A nanobody interface on a Planctomycetia leucine-rich repeat protein

A tryptophan lies on one strand of the target, a leucine-rich repeat protein from Planctomycetia, among other aromatic side chains and near acidic loops. Variants of a nanobody were modelled against this surface. All structures and effects were computed, and none was confirmed by experiment.

Target sequence: MLVVHSGCGKPTKAVNSGDAICLAGLAPYHDTHKIDENGRVIEVTLEGRQVDDAALIHLQNLSELRRLSLYGSSITDEGLTKLSGLKYLEGLGLGKTQITDHGLIHLEKMPSLHWVWLTEDPQITDQAVENLKKKALPGLTVYR

Starting nanobody: EVQLVESGGGLVQAGGSLRLSCVASGITSSMWFMAWYRQPPGNERDWVATIILGGTQYADSVKGRFTVSRDNAKNTLYLQMNSLEPEDTATYYCWDEIEKIWGQGTLVTVSS

Numbering is sequential along each chain, not an antibody scheme. In the starting model, the nanobody's Trp32 (CDR1), Ile52 and Leu53 (CDR2) surrounded that tryptophan, target Trp117. Each variant was built on, and compared with, the best design so far.

1. I27V, S30R and I98L together were predicted to reduce affinity. In CDR1, Ile27 and Ser30 had only grazed target Lys34 and its neighbors, while Ile98 in CDR3 lay against target Trp115. Arginine could have been repelled by target Lys34 and Arg67, but no reliable pose emerged to test this. The starting design was kept.

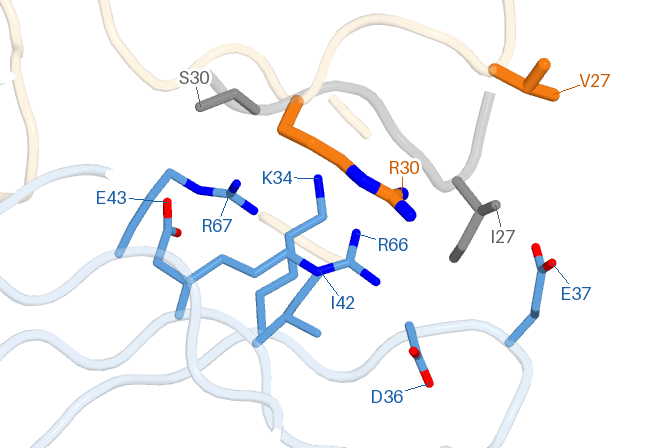
S30R and I27V near target Lys34, Glu37 and Arg67, with old side chains gray, new ones orange and target residues blue. Each close-up shows one of several predicted models, with close polar atoms joined by dashes; a bond that most other predictions lack is treated as absent in the text.

2. With I52M in CDR2, the modelled complex was about as tight as before. Methionine rested on target Trp117 as isoleucine had, although the neighboring Leu53 lost its backbone hydrogen bond to target Ser69. The substitution was not adopted.

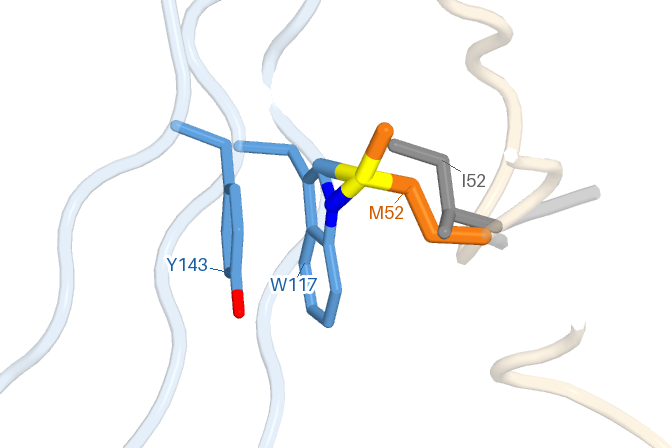
I52M beside target Trp117 and Tyr143.

3. For I27V, S29P and F33K, all in CDR1, predicted binding was lower. Ile27 and Ser29 had been peripheral, whereas Phe33 had packed against target Tyr143. Lysine removed an aromatic ring and proline restricted the backbone, but without a dependable pose neither could be singled out. The set was discarded.

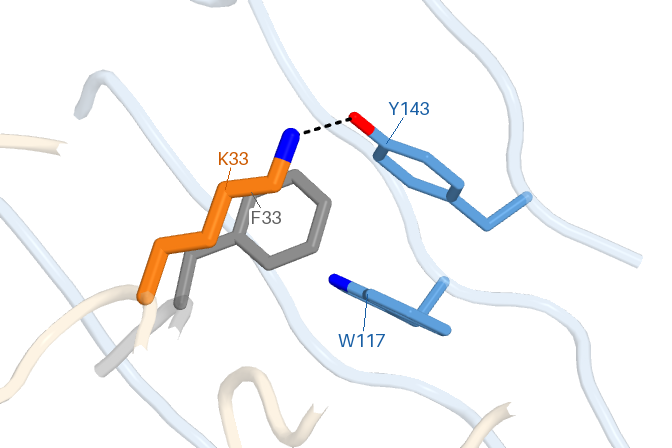
F33K beside target Trp117 and Tyr143.

4. Introducing F33Q, G55T and I98L increased predicted affinity, and this variant became the best design so far. Gln33 kept the contact with target Tyr143 and added a hydrogen bond to Trp117. In CDR2, Thr55 hydrogen-bonded to target Glu120, where glycine had made no lasting contact. Leu98 reached both target Trp115 and Trp117. The pose also shifted, moving the nanobody's Trp32 off target Trp115 and onto Glu43, Leu68 and Ser69, so no single substitution could be credited.

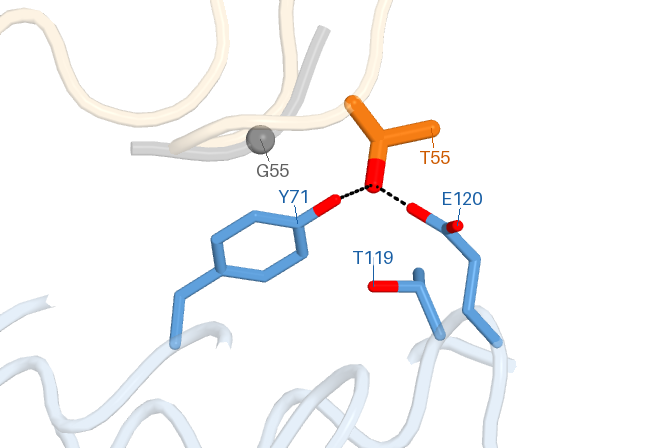
G55T near target Tyr71, Thr119 and Glu120.

5. The prediction for T55V was a large loss, with no credible pose, and threonine was retained. Valine has nearly the same shape but lacks the hydroxyl that had bonded to target Glu120. The hydrogen bond therefore seemed to matter more than filling the space.

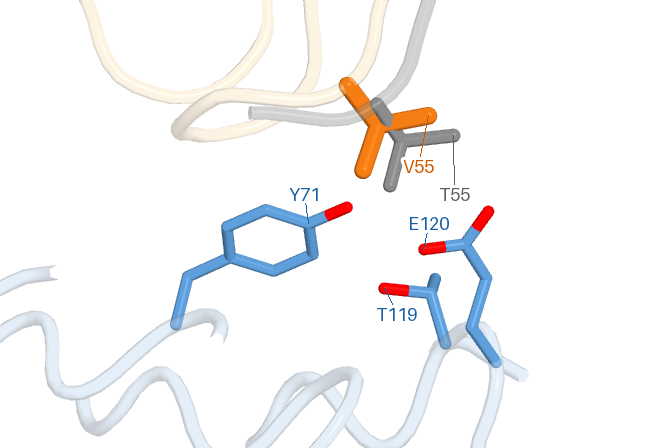
T55V near target Thr119 and Glu120.

6. Predicted affinity following W32Y, L53H and G54W turned out far lower. Trp32 had spanned target Glu43, Thr45, Arg67, Leu68, Ser69 and Trp117; Leu53 had rested on Ser69 and Trp117; and Gly54 had brushed Tyr71. A smaller ring at 32 or crowding in CDR2 could have been responsible, but the pose was too uncertain to tell. All were dropped.

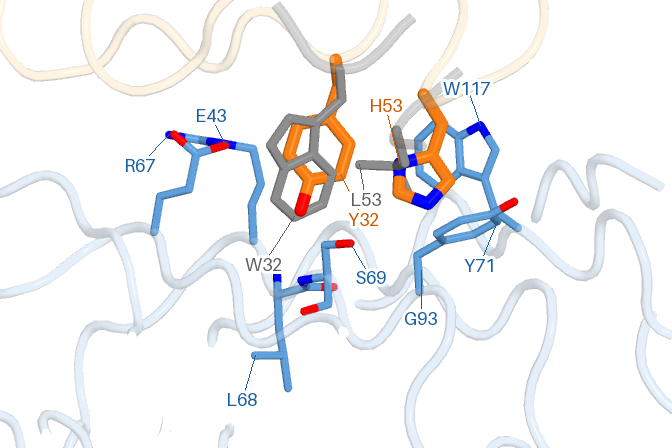
W32Y and L53H among target Glu43, Arg67, Ser69 and Trp117.

7. I27N was predicted to preserve affinity and was not adopted. Ile27 had leaned on target Asp36 and Glu37, whereas asparagine made no persistent contact. Nonpolar packing against this acidic edge apparently contributed little.

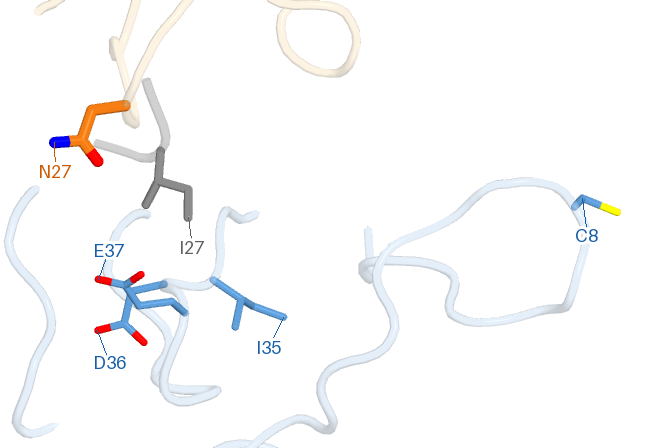
I27N near target Asp36 and Glu37.

8. With L98Q, the modelled complex was much weaker and had no reliable pose. Leu98 had packed against target Trp115 and Trp117, and a polar amide was probably a poor replacement for hydrocarbon against those rings. Leucine stayed.

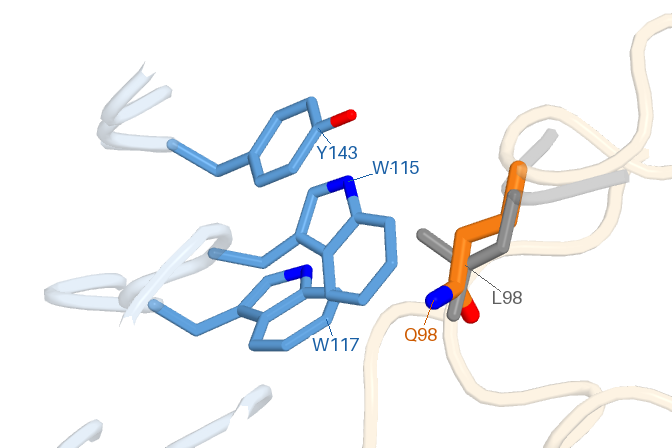
L98Q near target Trp115, Trp117 and Tyr143.

9. For L53D, predicted binding was higher, and the substitution was carried forward. Leucine had packed against target Ser69 and Trp117. Aspartate hydrogen-bonded to Ser69, stayed on Trp117 and also met Tyr71 and Gly93. This closer polar fit appeared to outweigh the like charge of nearby target Glu47.

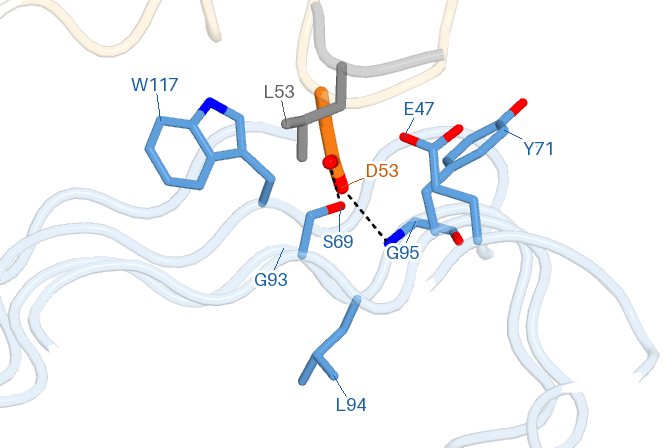
L53D among target Glu47, Ser69, Tyr71, Gly93 and Trp117.

10. Introducing I52M into this background increased predicted affinity, and it was kept. Isoleucine had touched target Trp117 and Thr119, while methionine touched only Thr119, and the CDR3 residues Glu97 and Leu98 now reached target Tyr143. The benefit may thus have been indirect. Since the same substitution was neutral in variant 2, it seemed to depend on the intervening changes.

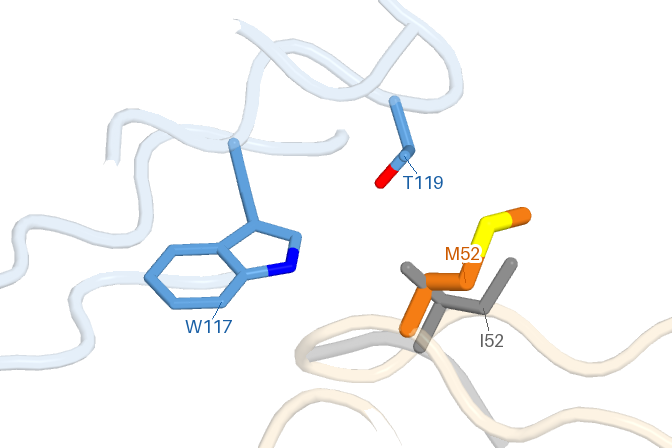
I52M beside target Trp117 and Thr119.

11. The prediction for Q33F, a return to the starting residue, was a loss. Phenylalanine still packed against target Tyr143 but could not form glutamine's hydrogen bond to Trp117. The nanobody's Met52 gained contact with both rings, while Glu97 and Leu98 lost Tyr143. Gln33 was retained, this comparison having supported its value independently of the other substitutions in variant 4.

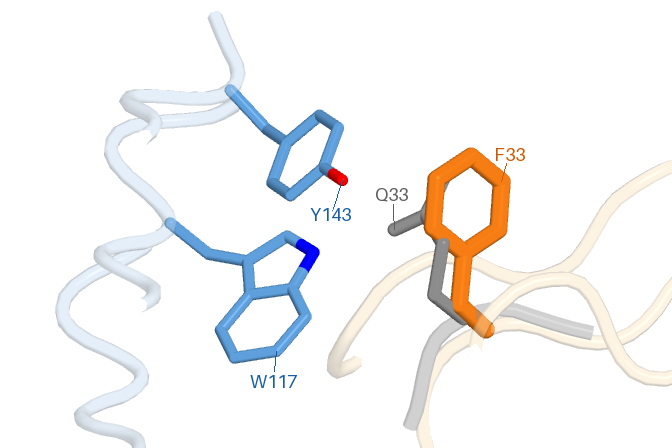
Q33F beside target Trp117 and Tyr143.

12. Predicted affinity following S30V, G54N and T55D turned out far lower, and the set was discarded. Val30 lay on target Arg67 as serine had, and Asn54 gained a hydrogen bond to target Glu47 and contact with Tyr71. Asp55, however, lost threonine's hydrogen bonds to target Thr119 and Glu120 and put a negative charge beside that glutamate. This was the likeliest cause, consistent with T55V, although it was not isolated.

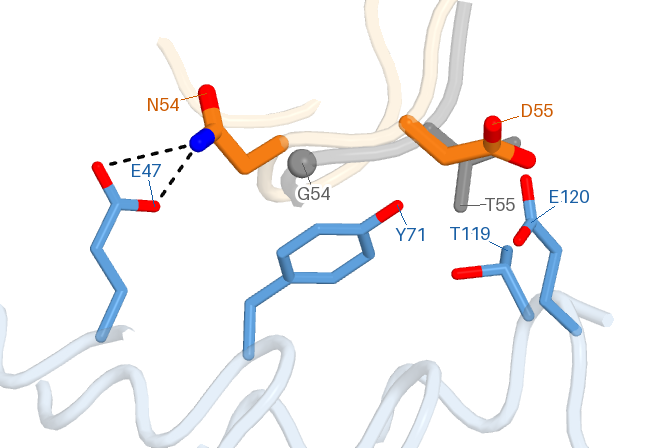
T55D and G54N near target Glu47, Tyr71, Thr119 and Glu120.

13. S29K, Q33H and D53W were predicted to reduce affinity sharply and were not kept. Lys29 preserved a backbone hydrogen bond to target Lys34, and His33 preserved the bond to Trp117. Trp53 packed against target Leu68, Ser69 and Trp117 but lacked aspartate's hydrogen bonds to Ser69 and the Gly95 backbone. Bulk at 53 was a plausible cause, though the added positive charge near Lys34 may also have contributed.

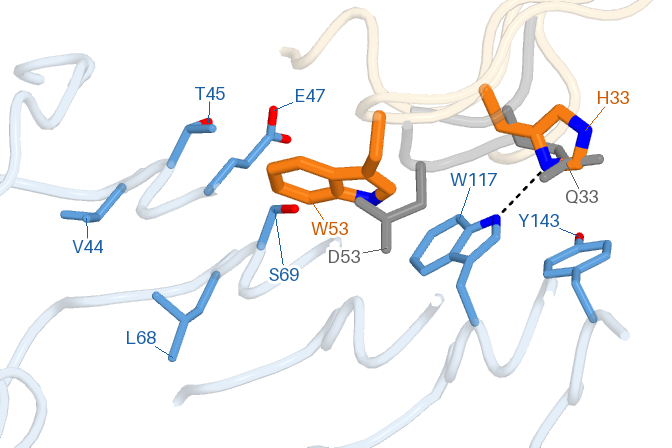
D53W and Q33H near target Leu68, Ser69, Trp117 and Tyr143.

14. With D53Y, E97G and L98I, the modelled complex was much weaker, and all were dropped. Tyrosine replaced the small hydrogen-bonding Asp53, glycine removed the side chain that had lain on target Tyr143, and isoleucine reshaped the contact with target Trp115, Trp117 and Tyr143. No trustworthy pose was available to separate these effects.

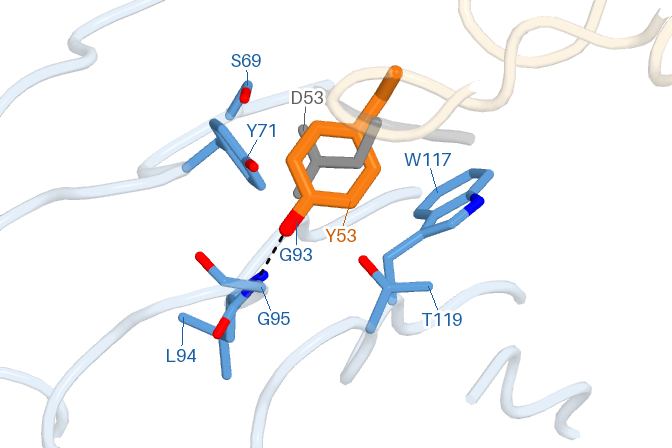
D53Y near target Ser69, Tyr71, Gly95 and Trp117.

15. For Q57K in CDR2, predicted binding was steady, and glutamine was kept. Gln57 had made no consistent contact, and lysine only grazed target Arg144, suggesting a position outside the main interface. The nanobody's Ile27 lost contact with target Asp36 at no evident cost.

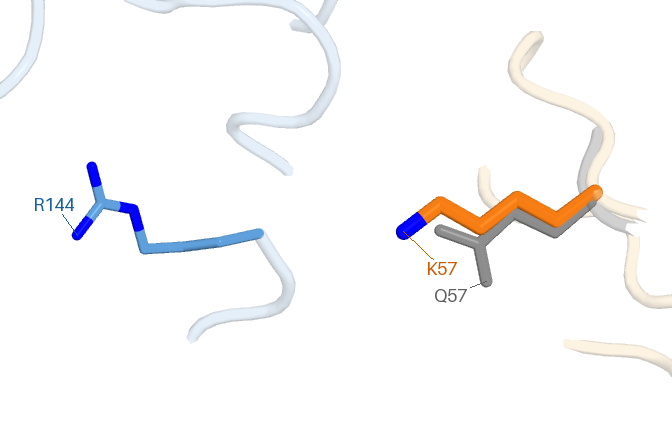
Q57K near target Arg144.

16. Introducing G54S left predicted affinity essentially unchanged, and glycine stayed. Serine added a hydrogen bond to target Glu47 and packed against Tyr71, which glycine had only skimmed. These new contacts did not explain the lack of improvement.

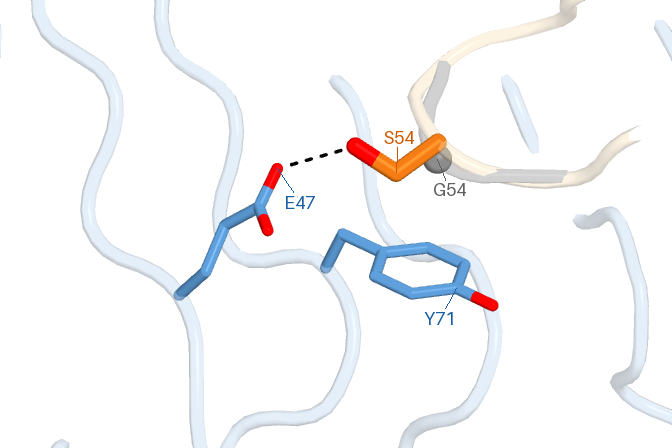
G54S near target Glu47 and Tyr71.

17. The prediction for T28G in CDR1 was no appreciable change, and it was not adopted. The backbone of Thr28 had hydrogen-bonded to target Arg67, whereas glycine made no stable contact. That bond appeared dispensable.

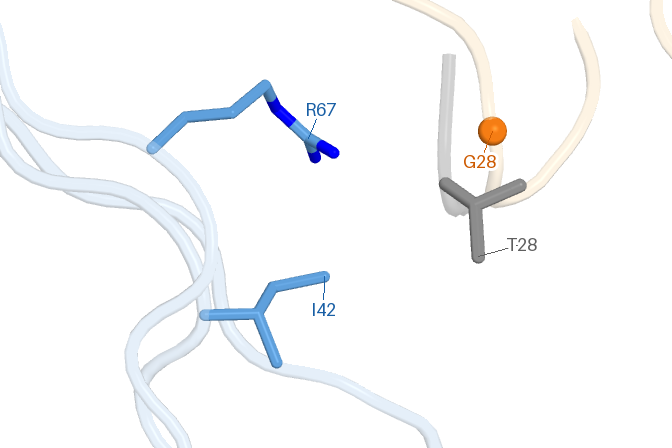
T28G near target Ile42 and Arg67.

The best design overall was variant 10, carrying F33Q, I52M, L53D, G55T and I98L. It was predicted to bind far better than the starting nanobody, with moderate confidence in the modelled interface.

Final sequence: EVQLVESGGGLVQAGGSLRLSCVASGITSSMWQMAWYRQPPGNERDWVATIMDGTTQYADSVKGRFTVSRDNAKNTLYLQMNSLEPEDTATYYCWDELEKIWGQGTLVTVSS

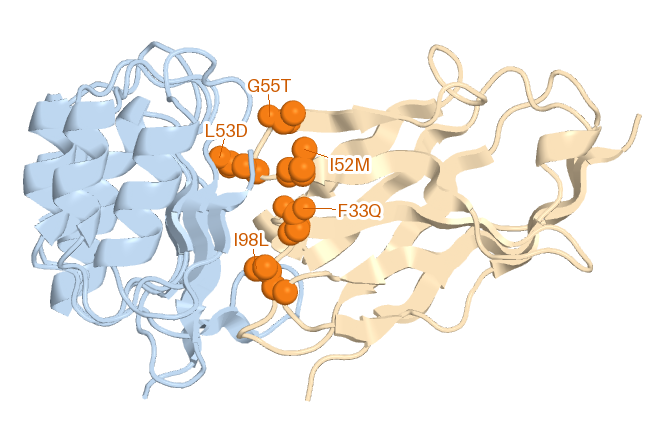
The final complex, with the target pale blue, the nanobody pale orange and side chains that differ from the start as orange spheres.

The predictions favored a binder that surrounds target Trp117 with both nonpolar packing and hydrogen bonds. On the nanobody, this meant leucine at 98 against the target's aromatic rings, glutamine at 33 bonding to Trp117, aspartate at 53 reaching Ser69 and the Gly95 backbone, and the Thr55 hydroxyl at Thr119 and Glu120. Methionine at 52 helped only in the later background. Trp32 covered a broad patch of the target's strands, although it was never changed alone. Framework residues Arg70 and Asn75 added a salt bridge to target Glu47 and a hydrogen bond to Lys34, respectively, but neither was varied.

The predictions disfavored valine at 55, glutamine at 98 and phenylalanine at 33. Aspartate at 55 and aromatic rings at 53 also appeared best avoided, though they were tested only alongside other substitutions. Positions 27, 28, 54 and 57 each tolerated the single substitution tried there, without predicted gain.